Substitutions in a nanobody against a response regulator receiver protein

A tyrosine on a helix was the landmark of the site studied here, offering a broad ring to pack against and a hydroxyl for hydrogen bonding. It belongs to the target, a response regulator receiver protein from Pseudomonadota, and the binder was a nanobody. All structures and binding effects described here were predicted computationally, and none was measured.

Target sequence: MKLKTVLIIDDSKASQHLTKYAIEFFDPTIKVLQVYDGKEALELLATLETQPDLIFLDINMPAMNGHEFLDAFSQKGYKSSVVIMLTSSDQEKDKQRSMSFDCVKKYIIKPLEQAHLQEITESYADWSASLNTPSDDS

Starting nanobody: QVQLAESGGGLVQPGGSLRLSCSASGGWDSLYLMGWYRQAPGKQRELVASILLYGEGPTNYADSVKGRFTISRDNVEKRVYLEMNNLKPEDTAVYYCNALTLDDEYWGQGTQVTVSS

Modelled complex:
């Protein structure tokens, strides 16, 4: 299964450029969408006919931070997108809180590297399938 | 605190070559991406070439310069270079060095490149 569309949620213009650069170098056929806070992200997701396959999410953003976004995202039933944390925070509490969300599959300290993208593409099918399989039915 | 300084611009004839250099002081180790942008009079600033400063150092080029320009880095001298070959009048512009940390973007003051008979 191939990633077609990726969304980057990050308030840093510099981080947005770095992350997009890494993705496009890895696979230039991937469509990259960009928003700069959690509120803008929810607004965009509400308008899309096809949801992104993967979301890179920063924590420290104004207005609606990454954890506030995850709370709202999870409540709205967006279960088709895999979330990867991509953040400068190395705090264990931030990692534990982020990873408590079923949609969050990995926590990466910036910058995004080619090795990260390779691992993500190898794991994506399993991660995506896990979001759609009720645990009670196993 | 990152300061960028460009050098190597000038006047050349069509078909000529120039090598631009950009030095980074006050924070080379915090930089993740460097590149060159250019702006001709009356036009928008556009990407020319860029290079990641970590990993394998992937490069990217504008279509208009592919095959003619080469970006490279020197981690010892803390510089990025743009080798410009087979220069054309449409390459005339001010060339700006650009650099990114995780949080910030930095620009040099620019160096003029003029390609004219």
């Amino acid at each position: 299964m191939k990633l077609k569309t990726v969304l980057i949620i990050d308030d840093s213009k510099a981080s947005q450029h770095l992350t997009k650069y890494a993705i496009e170098f890895f696979d230039p056929t991937i469509k990259v969408l960009q928003v700069y806070d959690g509120k803008e992200a929810l607004e965009l997701l509400a308008t899309l006919e096809t949801q992104p396959d993967l979301i890179f999410l920063d924590i420290n953003m104004p207005a609606m931070n990454g954890h506030e976004f995850l709370d709202a995202f999870s409540q709205k039933g967006y279960k088709s997108s895999v979330v990867i944390m991509l953040t400068s925070s190395d705090q264990e509490k931030d990692k534990q809180r982020s990873m408590s969300f079923d949609c969050v599959k990995k926590y990466i300290i910036k910058p995004l590297e080619q090795a990260h993208l390779q691992e993500i593409t190898e794991s994506y099918a399993d991660w995506s399938a896990s979001l759609n399989t009720p645990s009670d039915d196993s | 605190q990152v300061q960028l300084a460009e050098s190597g611009g000038g006047l050349v004839q069509p078909g000529g070559s120039l090598r631009l250099s950009c030095s980074a002081s006050g924070g080379w180790d915090s930089l993740y991406l460097m590149g060159w942008y250019r702006q001709a009079p009356g036009k928008q600033r556009e990407l020319v070439a860029s290079i990641l400063l970590y990993g394998e150092g992937p490069t990217n080029y504008a279509d208009s310069v592919k095959g003619r320009f080469t970006i490279s880095r020197d981690n010892v001298e803390k510089r990025v270079y743009l080798e410009m070959n087979n220069l054309k009048p449409e390459d005339t512009a001010v060339y700006y060095c650009n650099a990114l940390t995780l949080d910030d973007e930095y620009w040099g003051q620019g160096t003029q490149v003029t390609v004219s008979s």

Residues are numbered sequentially along each chain, without an antibody numbering scheme. In the starting model, the target's tyrosine, Y21, was surrounded by binder residues L33, S50, L52, P58 and N60. Binder Y32 rested on target L18 and P111, while CDR3 reached target H17, L18 and the nearby loops. Each design added one substitution to the current lead, initially the starting nanobody.

The first design, S50F in CDR2, was predicted to underperform the current lead. The serine had packed against target Y21 and hydrogen-bonded to it through both side chain and backbone, whereas phenylalanine kept only the packing. Binder L52 and N60 also stopped packing on Y21, and P58 lost its backbone hydrogen bond to it. New contacts from binder Y37 to target Y21 and from binder Y54 to target L112 apparently did not compensate. The bulky ring probably disturbed a spot suited to a small polar group.

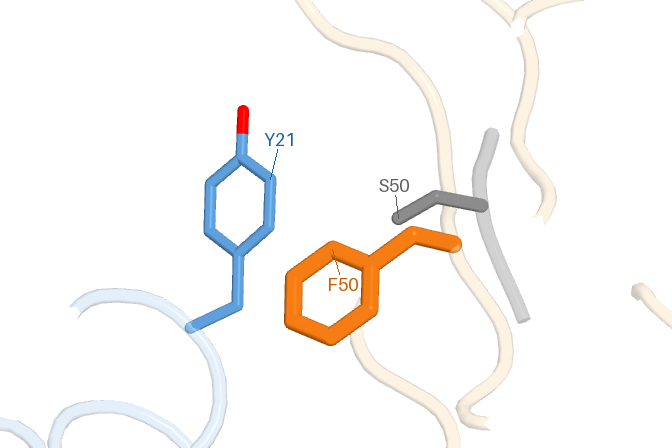
S50F beside target Y21, with the old side chain in gray, the new one in orange and target residues in blue. These views use one predicted model apiece and draw its polar contacts as dashes; the text goes by what most predictions agree on, which may be fewer bonds.

With L102D in CDR3, binding was expected to be far poorer. The leucine had packed against target K110 and P111 while its backbone hydrogen-bonded to target S12 and S15. The aspartate variant could not be placed reliably on the target, so its contacts are unknown. Pushing a charge into a place fitted by a hydrocarbon may have been costly, even with a lysine nearby.

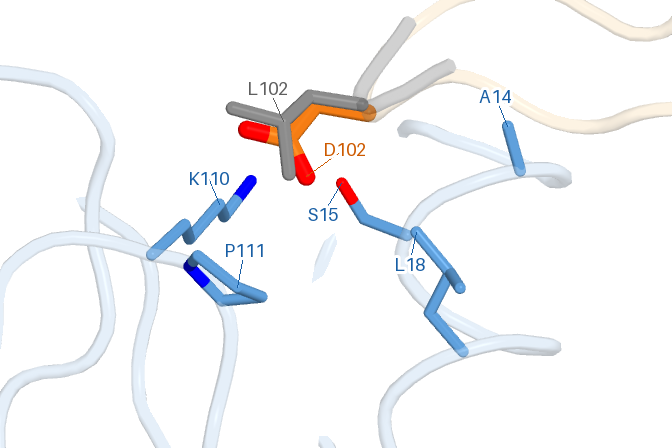
L102D laid onto the earlier design's pose, with target A14, S15, L18, K110 and P111.

For the Y54P variant in CDR2, the predicted affinity declined. The tyrosine had lain against target P111 and E113 and hydrogen-bonded to the backbone of target L112. Proline, with neither the reach nor the hydroxyl, made no lasting contact. Binder S50 also lost its hydrogen bonds to target Y21, suggesting that the effect spread along the loop.

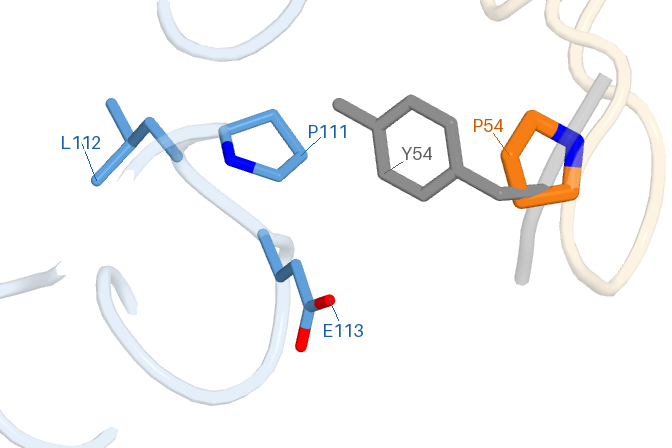
Y54P with target P111, L112 and E113.

L33V, in CDR1, fell far behind the current lead in the predictions. Like leucine, valine packed on target L18 and Y21, but the hydrogen bonds from binder S50 and P58 to Y21 disappeared. A shorter side chain that branches next to the backbone may have seated the target's ring differently.

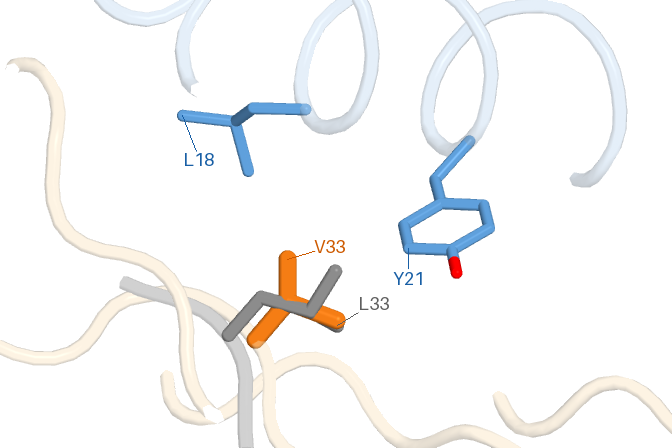
L33V with target L18 and Y21.

When L100Y was made in CDR3, binding was expected to be better. The leucine had packed on target H17 and L18, and tyrosine retained these contacts while extending to target A14. Its broad ring plausibly covered more of the helix face. This design became the current lead.

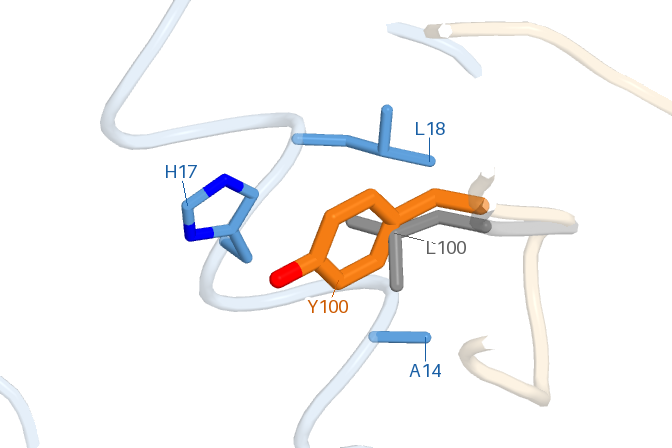
L100Y with target A14, H17 and L18.

For Y100S, the computed affinity dropped sharply. Serine held on to target A14 but lost H17 and L18, and the nanobody shifted on the target. Binder L33 moved from target L18 and Y21 to K13, A14 and H17, and binder Y32 left target P111. A large side chain at position 100 thus seemed to help keep the whole interface in register.

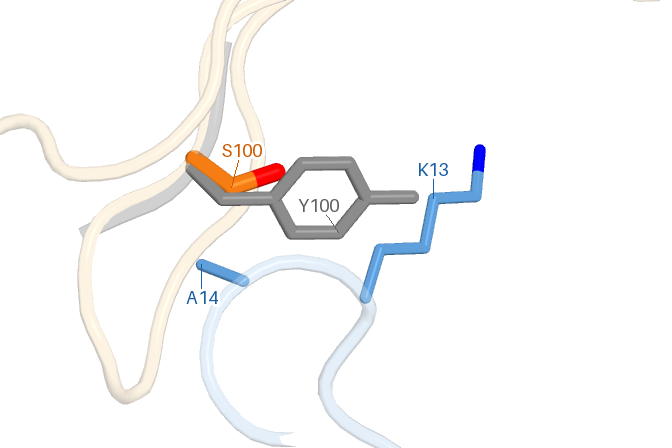
Y100S with target K13 and A14, the old binder laid onto the new pose.

The L102Y design was predicted to perform far below the current lead. The leucine's packing on target K110 and P111 and its backbone bonds to target S12 and S15 could not be compared with new contacts, because no dependable binding arrangement emerged. Taken with aspartate, this suggested a snug site that tolerated neither charge nor a large ring.

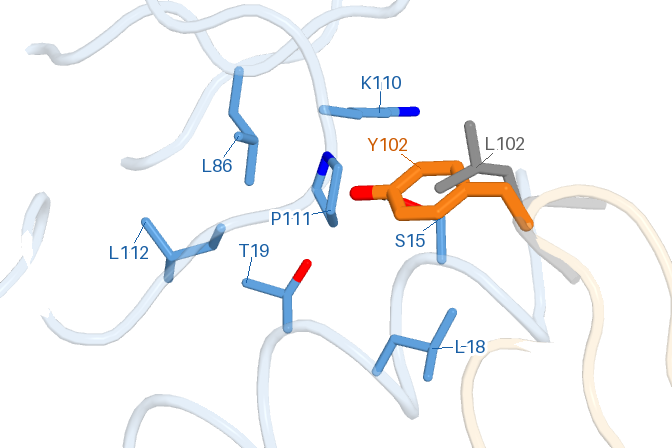
L102Y with target residues including S15, L18, K110 and P111.

With L33I in place, binding was modelled as much weaker. Isoleucine packed on target L18 and Y21 just as leucine had, so the contacts did not explain the loss. Isoleucine and valine both branch at the first side-chain carbon, however, which hinted that position 33 needed leucine's shape as well as its hydrophobicity.

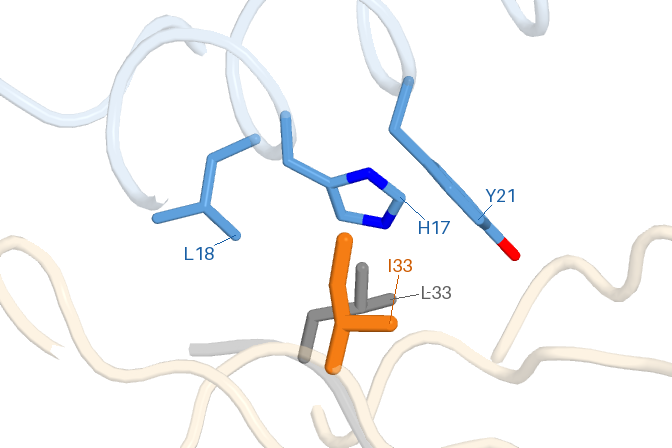
L33I with target H17, L18 and Y21.

For the L52M variant in CDR2, the predicted affinity improved. Both side chains packed on target Y21, and no new partner accounted for the gain. Methionine is longer, unbranched and more flexible, and may have fitted the ring more closely. L52M joined L100Y in the current lead.

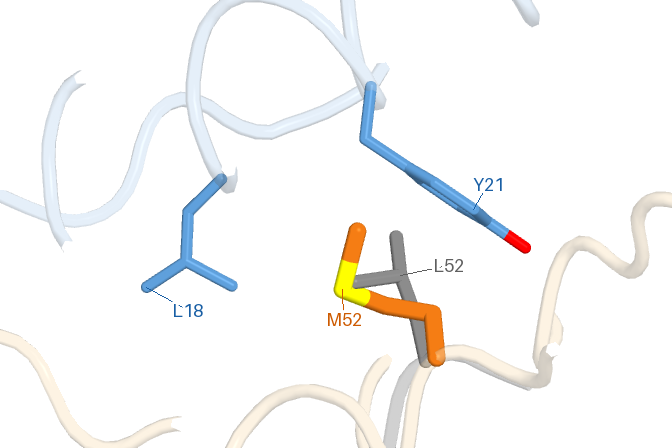
L52M with target L18 and Y21.

T101I, in CDR3, was predicted to underperform the current lead by a wide margin. Threonine and isoleucine each only grazed target A14 and L18, leaving the result unexplained by contacts. Since the position lies between binder Y100 and L102, a change in the loop's shape was one possible cause.

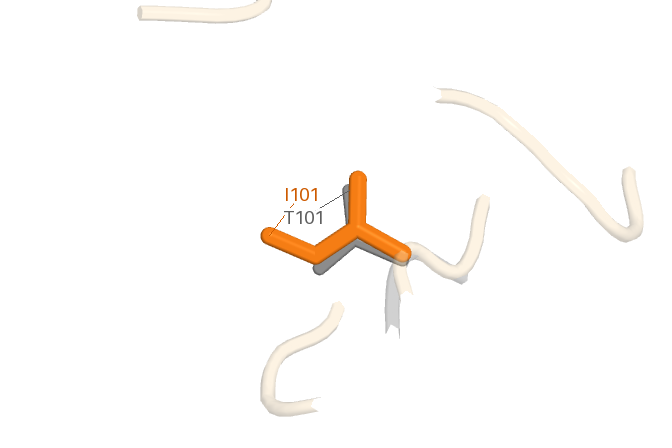
T101I, with no target residue close enough to be drawn.

When G55E was introduced in CDR2, binding was expected to be comparable. Glycine had made no consistent contact, while glutamate packed on target E113 and Q114 and hydrogen-bonded to the backbone of Q114. The cost of bringing a negative charge near E113, or of losing glycine's flexibility, may have offset these additions. The current lead kept its glycine.

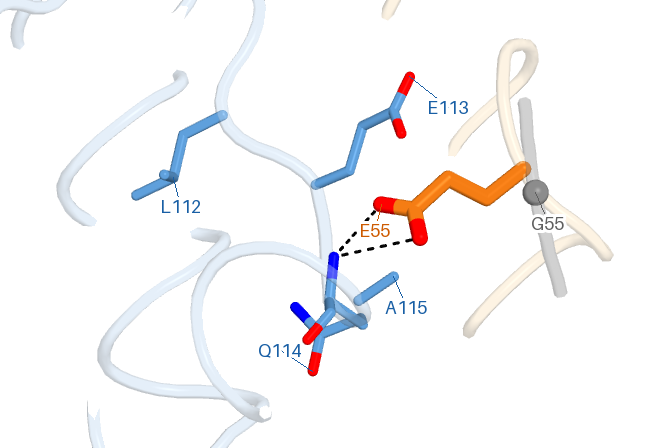
G55E with target L112, E113, Q114 and A115.

For Y100K, the modelled affinity fell steeply. The tyrosine had covered target A14, H17 and L18, but the lysine variant settled into no trustworthy position on the target. Together with leucine and serine, this suggested that length alone was insufficient here, and that the patch favored a broad, uncharged side chain.

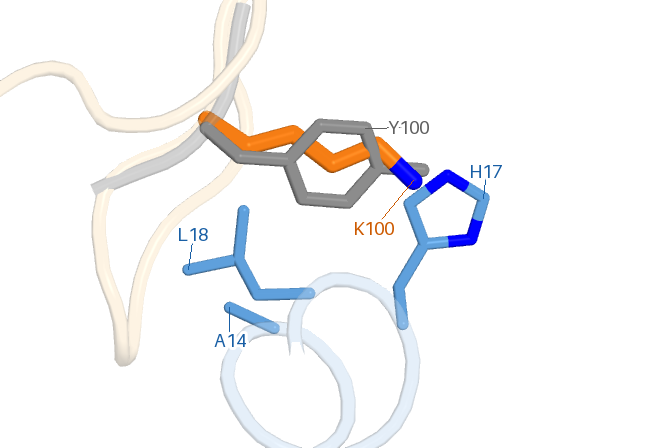
Y100K laid onto the earlier design's pose, with target A14, H17 and L18.

The P58G design, in CDR2, was predicted to outperform the current lead. Proline had packed on target F25 and made a backbone hydrogen bond to target Y21, whereas glycine merely brushed F25. Binder S50 also lost its backbone bond to Y21, but binder M52 now packed on F25. Removing the proline ring may have given the methionine room or allowed the loop to relax. P58G was carried forward with L52M and L100Y.

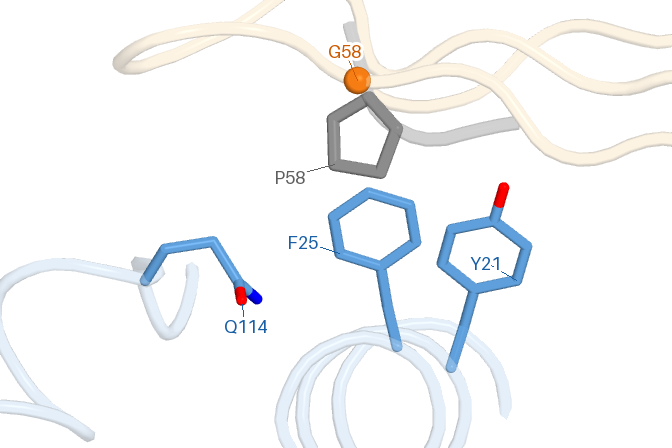
P58G with target Y21, F25 and Q114.

With G58T, binding was expected to be poorer. Threonine packed on target F25, which glycine had hardly reached, and binder M52 lost its contact with that ring. As with proline, a side chain at position 58 appeared to compete with the methionine for F25.

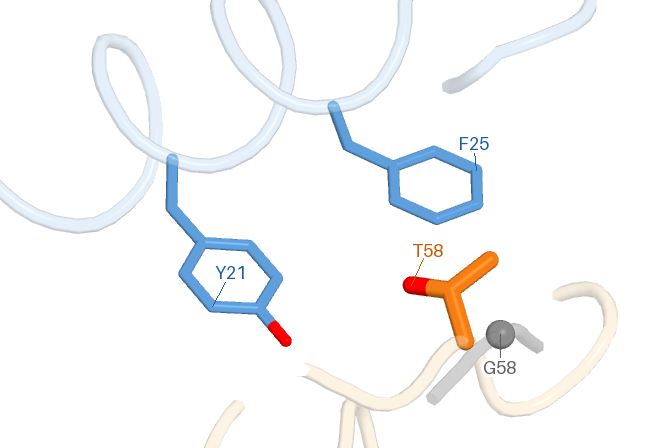
G58T with target Y21 and F25.

For the T59Y variant in CDR2, the predicted affinity held steady. Threonine had only skimmed target F25, and tyrosine did no more than skim Y21 and F25. The larger ring seemed to find little to pack against, and the substitution was not kept.

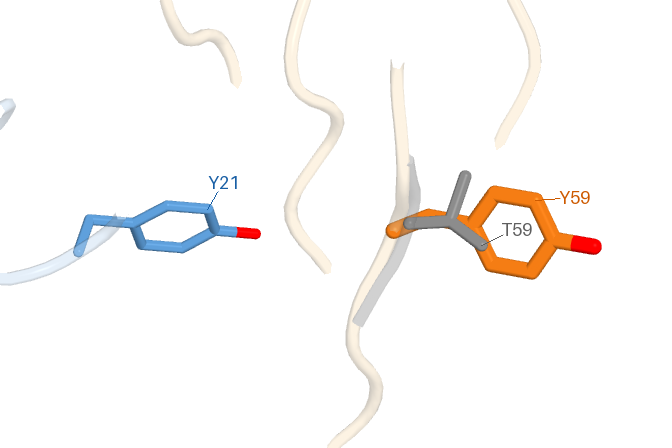
T59Y beside target Y21.

M52L, which restored the original leucine, was predicted to underperform the current lead. Methionine by then packed on target Y21, F25 and Q114, while leucine reached only Y21. Methionine was therefore preferred with either proline or glycine at position 58, and with glycine its longer reach offered a likely reason.

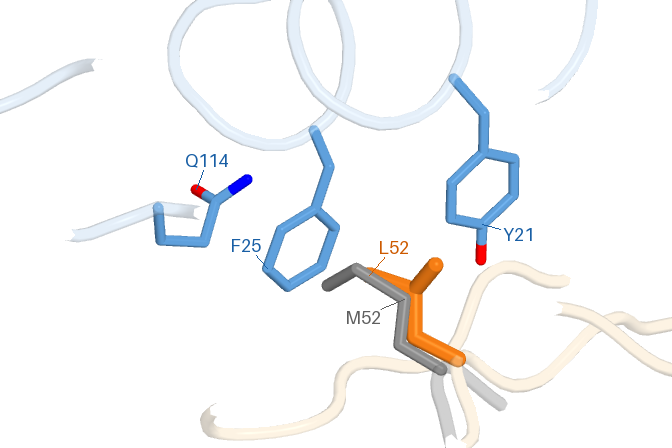
M52L with target Y21, F25 and Q114.

The best design overall combined L52M, P58G and L100Y. It was predicted to bind far better than the starting nanobody, and its interface was modelled with confidence.

Final nanobody: QVQLAESGGGLVQPGGSLRLSCSASGGWDSLYLMGWYRQAPGKQRELVASIMLYGEGGTNYADSVKGRFTISRDNVEKRVYLEMNNLKPEDTAVYYCNAYTLDDEYWGQGTQVTVSS

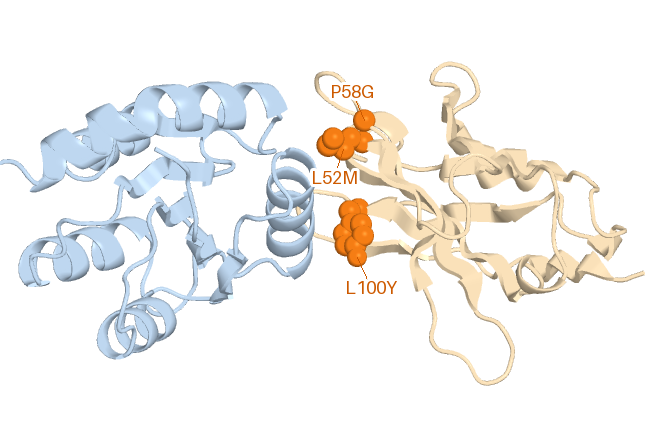
The whole final complex, with the target in pale blue, the binder in pale orange and the side chains that differ from the start as orange spheres.

The predictions favored a binder that enclosed target Y21 with well-fitted side chains: leucine at 33, which also met target L18, a small hydrogen-bonding serine at 50, and a long, flexible methionine at 52. Glycine at 58 seemed to let that methionine reach target F25. On the same helix, target A14, H17 and L18 were best served by a broad aromatic residue at binder position 100. Along the target loop from K110 to E113, the models favored leucine at binder position 102, with its backbone bonded to target S12 and S15, and tyrosine at 54, bonded to the backbone of target L112. Binder Y32 bridged target L18 and P111 but was never varied.

The predictions argued against valine or isoleucine at binder position 33, a bulky ring at 50, proline at 54, proline or threonine at 58, a small or positively charged residue at 100, isoleucine in place of threonine at 101, and aspartate or tyrosine at 102. Larger side chains at 55 and 59 brought no clear computed benefit. Overall, the models rewarded a close fit among neighboring side chains more consistently than added contact with the target.